Substitutions in a minibinder against an actinomycete plasmid stabilization protein

The starting design was a helical minibinder of 65 residues, modelled lying across the helices and N-terminal strand of its target, a plasmid stabilization protein from Actinomycetes. Nobody measured binding here; every structure and outcome was a computational prediction.

The target sequence was: MTVRLTDLAVRDLTEARDHYRAIGEGLESQLLDQLDRVVDRLITFPKGAPPVDGFPGVRRARMRQFPYGVFYRLDGDDILILRVVHTRRDAPELG

The binder began as: MDELAERFFRLSPEEQERYYRRFRRYMLRRGWTPKTIERFIRAFRKGRDDGPLGYYLFLNWLAAQ

Co-folded model of the target and the binder:
């Protein structure tokens, strides 16, 4: 099993990181810590997050301390992170 | 993939450092800052449990080299 990120997911991460760097010290690091916790949960429970209506095969895992959802799908034994988007964006562009 | 990491760590320190330099360039081009890139390299060196995001970002890049 491996975990991969799409180019869009990487851009989402850099935008979120930059947003929290601008807000205050330590928040960037806390964001990355919480994202590590999400990735760990996905590895442990790949089907643990609820499916996304209208997007077959796509699931959304929430970050605990930040208002972001991690959109992903299972690709064989691999986990592909599609997007990492702020919760107020309920319907991100996935394709 | 664990086998790839094991082979990587059997490389000389000089060879490992060449890969870290290439990874830094790659990640800078994708919008990551030096501070965060060093966090990811550290996560790879310390292992999956310490920082799975950084671990897998490096490992997946390495597999494509």
């Amino acid at each position: 099993m491996t975990v991969r990120l799409t180019d869009l997911a990487v851009r989402d991460l850099t935008e979120a990181r930059d947003h929290y760097r601008a807000i205050g010290e330590g928040l960037e690091s806390q964001l990355l810590d919480q994202l590590d916790r999400v990735v760990d949960r996905l590895i442990t429970f790949p089907k643990g997050a609820p499916p996304v209506d209208g997007f077959p095969g796509v699931r959304r895992a929430r970050m605990r301390q930040f208002p972001y959802g991690v959109f992903y799908r299972l690709d064989g034994d691999d986990i592909l992170i599609l997007r990492v988007v702020h919760t107020r964006r309920d319907a991100p562009e996935l394709g | 993939m664990d086998e790839l990491a094991e082979r990587f760590f059997r490389l000389s320190p000089e060879e490992q450092e060449r890969y870290y330099r290439r990874f830094r360039r790659y990640m800078l081009r994708r919008g990551w800052t030096p501070k965060t890139i060093e966090r990811f390299i550290r996560a790879f060196r310390k292992g999956r449990d310490d920082g799975p995001l950084g671990y897998y970002l490096f490992l997946n890049w390495l597999a494509a080299q």

From the binder's second helix, R30 formed a salt bridge with target D7, and in the following loop W32 rested against target V10, L13 and T14. In the third helix, T36 hydrogen-bonded to target E28, while R39 lay over target L32 and paired with D33 and D36. The fourth helix set P52 and L53 around target L35 to D40, and brought Y56, L57 and N60 to the target's strand.

Each variant was made from the best design up to that point, which I'll call the parent sequence. Substitutions always refer to the binder.

Given T33S, predicted binding to the target rose. This loop threonine had grazed target R17, R21 and E28, and serine brushed only E28. Elsewhere, binder F40 settled against target L32 and binder N60 gained a hydrogen bond to the backbone of target L5, while the salt bridge to target D7 and a hydrogen bond to target S29 disappeared. The benefit may therefore have come from a shift in how the binder sat. T33S was carried forward.

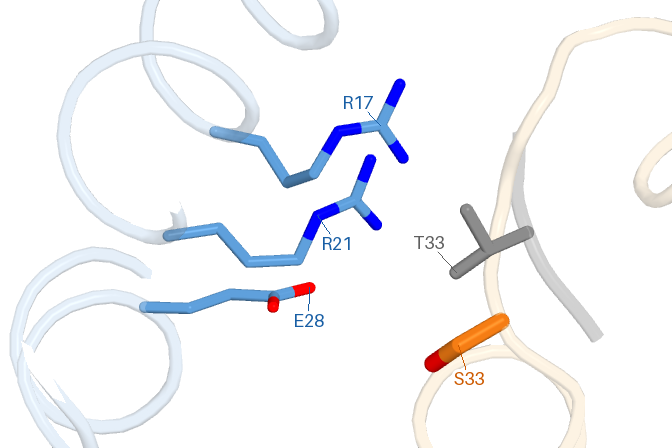
T33S with target R17, R21 and E28, showing the old side chain in gray, the new one in orange and target residues in blue. Each close-up shows one of several predicted models, with close polar atoms joined by dashes; some don't hold up in repeat predictions, and the text doesn't count them.

The binder was next altered by R39Y, and its modelled grip loosened sharply. Arginine had offered a long stem to target L32 and a positive tip to D33 and D36. Tyrosine, being neutral, made neither salt bridge and hardly reached L32.

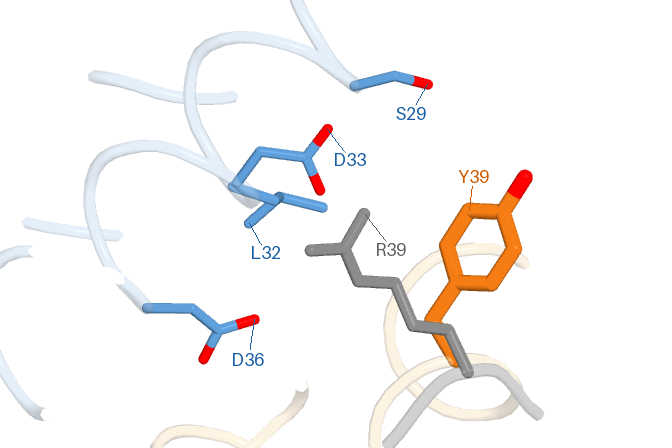
R39Y with target S29, L32, D33 and D36.

With R39E, the binder was predicted to fall far short of the parent sequence. Glutamate found no lasting partner, plausibly because target D33 and D36 repelled it. Binder W32, F40 and N60 also lost contacts, so the disturbance spread beyond the substituted site.

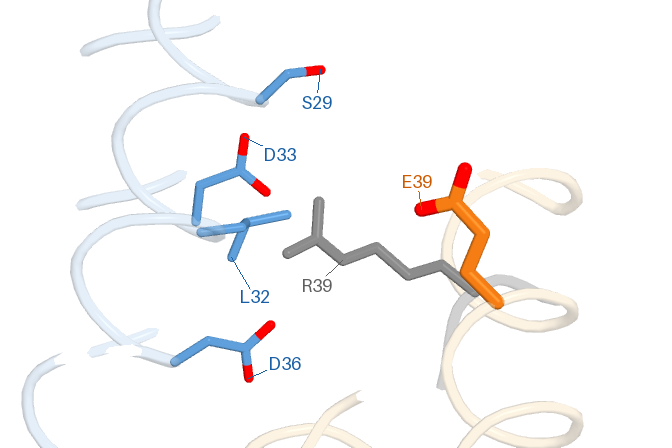
R39E with target S29, L32, D33 and D36.

Carrying L53D, the binder formed a much weaker computed interaction than the parent sequence did. Leucine had nestled against target L35 while its backbone hydrogen-bonded to target D36. The variant could not be placed reliably, so I can only infer that a negative charge was poorly suited to a spot between a greasy side chain and another acid.

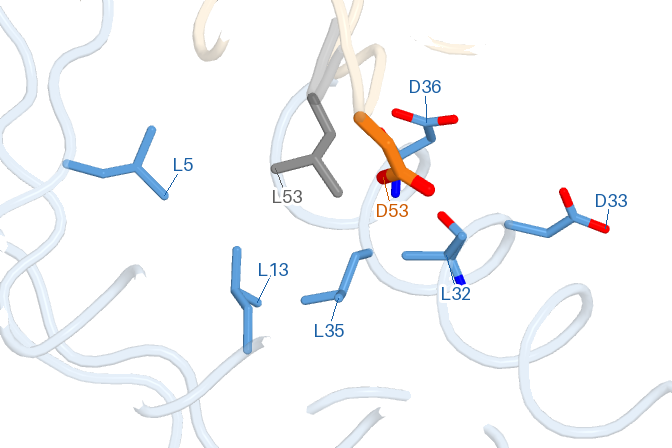
L53D, laid onto the earlier design's pose, with target L5, L13, L32, D33, L35 and D36.

D2M+G51A+L53P rendered the binder far less potent in the prediction. Binder D2 and G51 had only skimmed target M1 and D36, respectively, and the variant's position on the target was uncertain. Proline has no amide hydrogen to donate to target D36, which makes L53P a suspect, but the three effects were not separated.

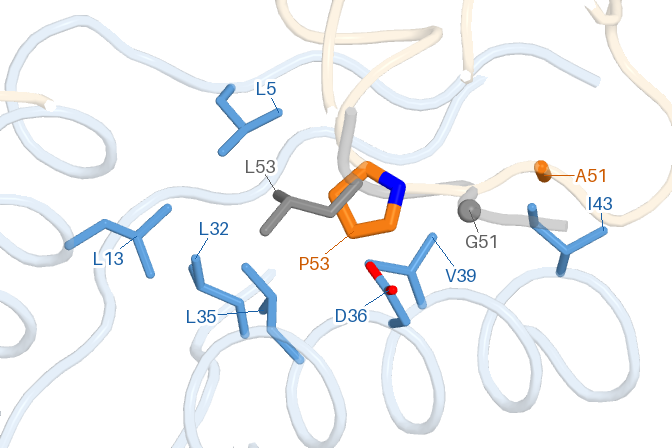
L53P and G51A with target L5, L13, L32, L35, D36, V39 and I43.

Computationally, the binder carrying N60S bound comparably to the parent sequence. Asparagine had hydrogen-bonded to the backbone of target V3 and L5 and leaned on R4; serine kept only the L5 bond. New contacts, including binder W32 bonding to target T14 and binder Y56 meeting target I43, may have compensated. The parent sequence kept N60.

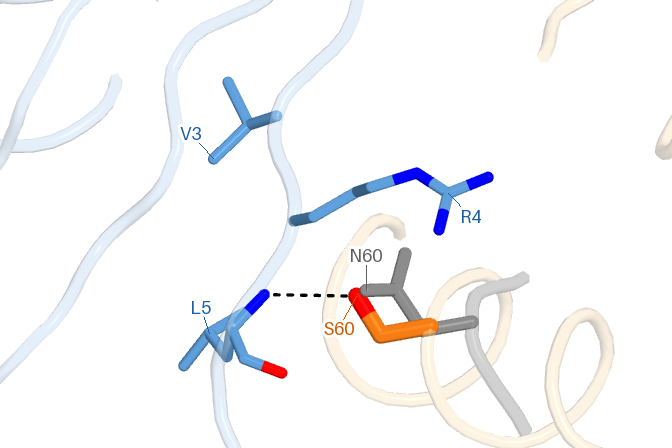
N60S with target V3, R4 and L5.

Given R39D, predicted binding dropped steeply. Aspartate retained none of arginine's contacts, and binder W32 came away from target T14. As with glutamate, an acid had replaced the positive partner of two target acids.

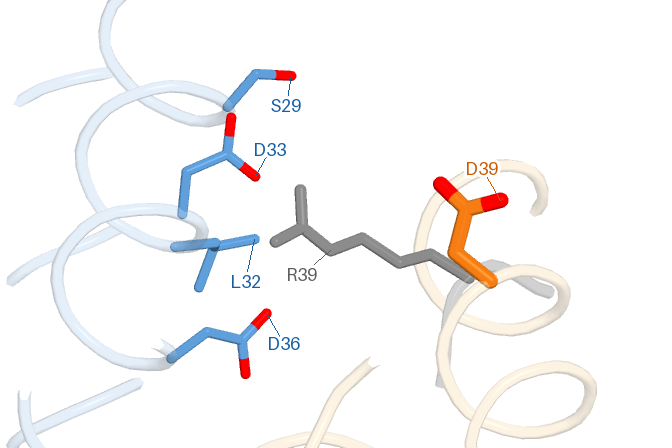
R39D with target S29, L32, D33 and D36.

The binder was then altered by R39L, which greatly loosened its computed grip. Leucine could in principle have covered target L32, but it made no stable contact, and binder W32 again lost target T14. Hydrophobic character alone apparently could not replace arginine's reach and charge.

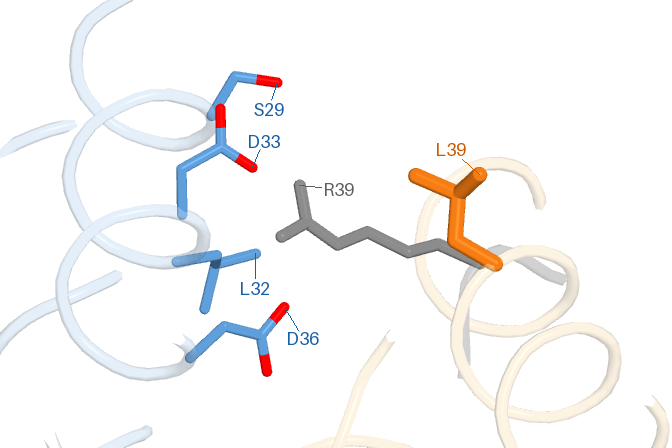
R39L with target S29, L32, D33 and D36.

With F40L, in the third helix, the binder was predicted to underperform the parent sequence by a wide margin. Phenylalanine had pressed against target L32, whereas leucine had no consistent contact. The ring was probably needed to span the gap.

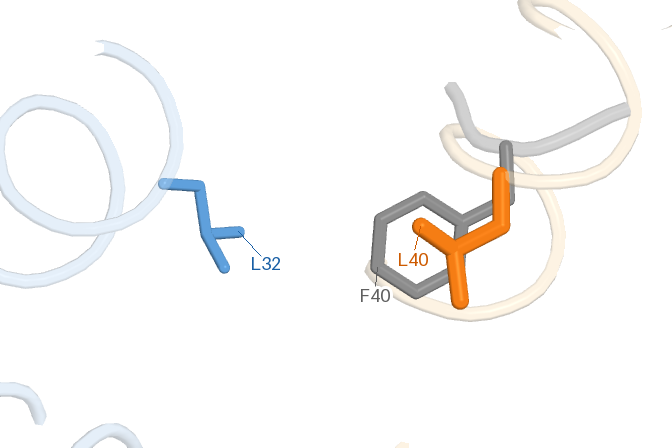
F40L with target L32.

Carrying L53V, the binder formed a modelled interaction that roughly matched that of the parent sequence. Valine preserved both the contact with target L35 and the backbone hydrogen bond to D36, and also rested against D36. A smaller aliphatic side chain seemed sufficient, but it offered no clear gain, and leucine stayed.

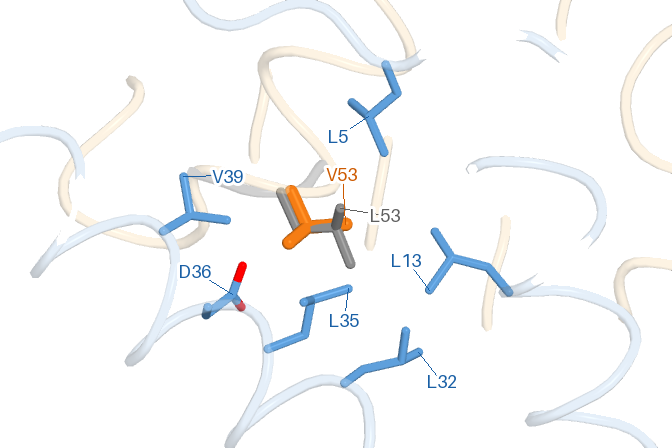
L53V with target L5, L13, L32, L35, D36 and V39.

L53Q left the binder with far lower predicted potency. No dependable placement emerged, so there were no new contacts to examine. Glutamine is uncharged, which suggests that polarity alone was unwelcome where leucine had met target L35.

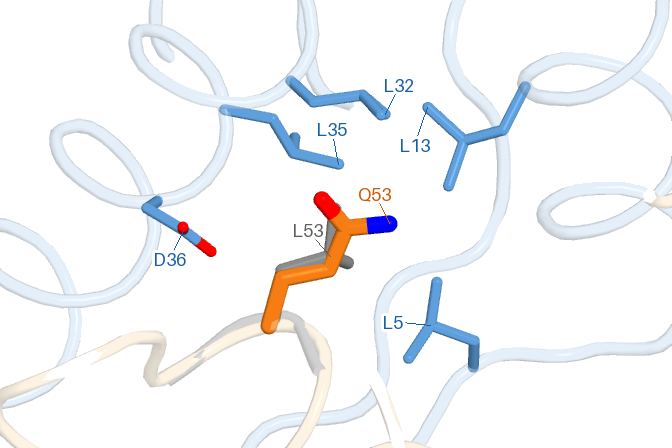
L53Q with target L5, L13, L32, L35 and D36.

In the computation, the F40I variant bound very unfavorably compared with the parent sequence. Isoleucine, like leucine, lost touch with target L32. Binder T36 now met that residue and binder W32 hydrogen-bonded to target T14, but these gains evidently did not make up for the ring.

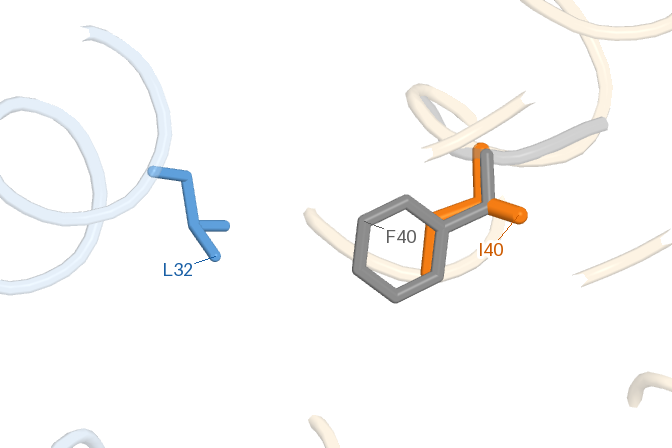
F40I with target L32.

Given R30L, in the second helix, predicted binding rose. The arginine had already lost its salt bridge to target D7 and was only glancing off T14 and R17. With leucine there, the backbone hydrogen-bonded to target R17. Perhaps removing a positive charge made it easier for that target arginine to approach. R30L joined T33S in the parent sequence.

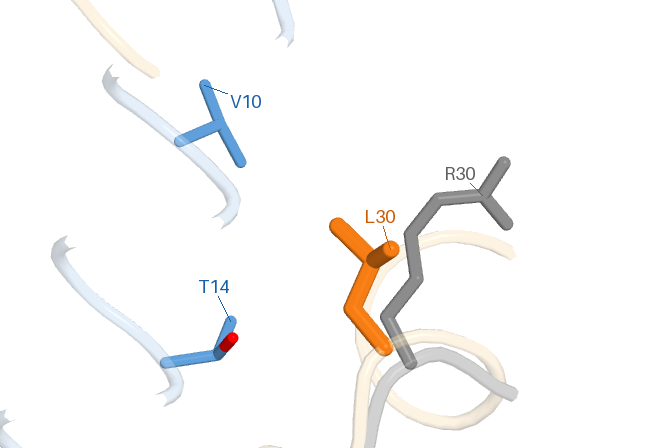
R30L with target V10 and T14.

This binder was altered by L53K, and its expected grip became much looser. Lysine lay against target D36 without forming a salt bridge, and gave up both the L35 contact and the backbone hydrogen bond. Binder G54 and Y56 took over similar contacts, but W32, T36 and R39 each lost one. Having an acid nearby apparently did not make this a site for a positive charge.

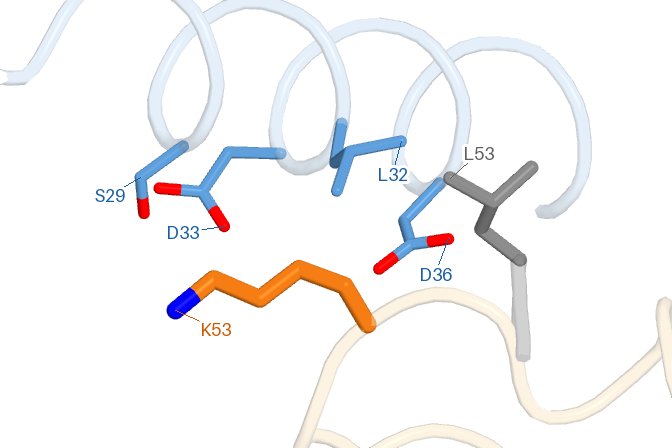
L53K, with the old binder laid onto the new pose, beside target S29, L32, D33 and D36.

With T36I+D49A+D50A, the binder was predicted to outperform the parent sequence. Position 36 traded a hydrogen bond to target E28 for nonpolar contact with L32. Of the two loop aspartates, only D50 had brushed the target, at D36, and neither alanine engaged it. Binder R48 also reached target I43, while binder G31 lost its bond to target R17. Better cover for L32 and less negative charge near an acidic helix are both plausible explanations, and no variant separated them. All three substitutions were carried forward.

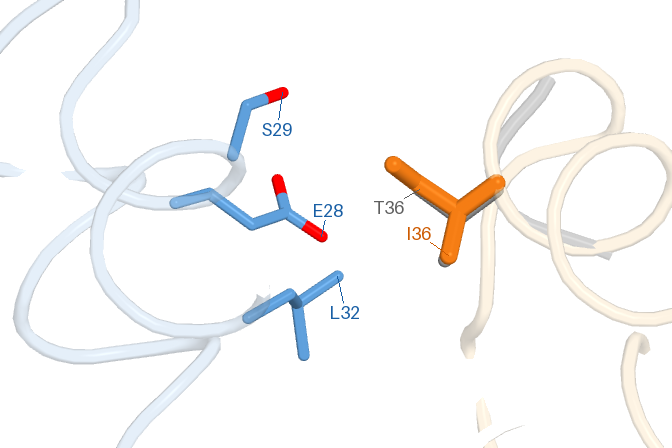
T36I with target E28, S29 and L32.

Carrying W32F+R39E+P52F, the binder formed a weaker predicted interaction than the parent sequence did. F32 kept tryptophan's contacts with target T14, R17 and L32 but lost L13, and E39 forfeited both salt bridges. F52 reached target I43 and made a backbone hydrogen bond to D36. R39E alone had cost more in an earlier parent, so its companions may have softened the loss, although the backgrounds differed.

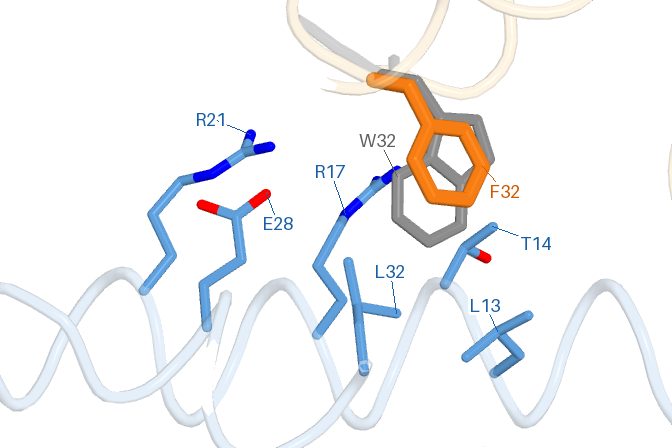
W32F with target L13, T14, R17, R21, E28 and L32.

G31L+P52D+L53Y rendered the binder much less potent in the model. L31 made backbone hydrogen bonds to target R17 as well as R21, and Y53 extended beyond target L35 to L5, L13 and V39. However, D52 lost proline's contacts with target V39 and D40 and put a negative charge beside target D36. That repulsion may have outweighed the added contacts, though none of these substitutions was tested alone.

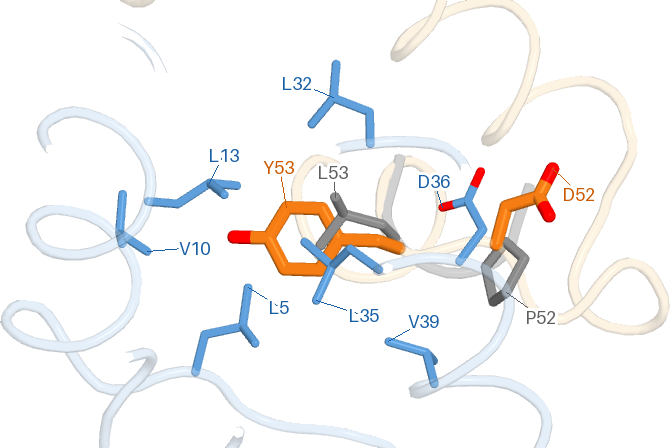
L53Y and P52D with target L5, V10, L13, L32, L35, D36 and V39.

The best design overall thus carried R30L+T33S+T36I+D49A+D50A. It was predicted to bind far better than the starting design, with a confidently modelled interface.

Its sequence was: MDELAERFFRLSPEEQERYYRRFRRYMLRLGWSPKIIERFIRAFRKGRAAGPLGYYLFLNWLAAQ

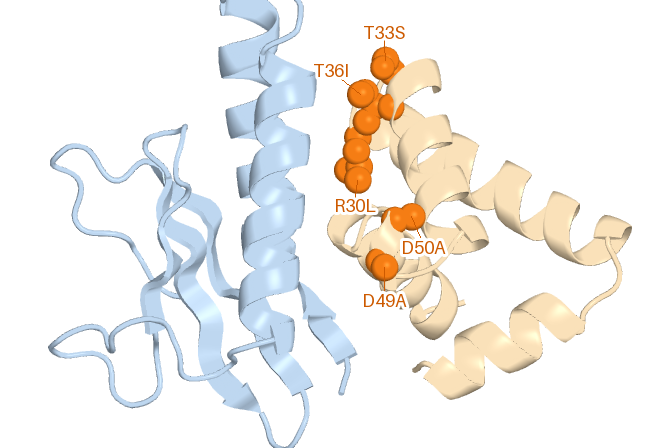
The final complex, with the target in pale blue, the binder in pale orange and side chains that differ from the start as orange spheres.

So what did this target want from a binder? The predictions favored nonpolar cover for target L32 and L35, together with a positive charge for the neighboring D33 and D36. On the binder, that meant arginine at 39, the reach of phenylalanine at 40, and an aliphatic leucine or valine at 53 with its backbone bonded to target D36. Binder W32 and P52 flanked this core, while Y56, L57 and N60 held the target's strand, with serine tolerated at 60. The predictions also favored serine at 33, leucine at 30 and, as a group, isoleucine at 36 with alanines at 49 and 50. They argued against neutral or acidic residues at 39, shorter aliphatic ones at 40, polar or charged ones at 53 and, more tentatively, an acid at 52 facing the target's acidic helix.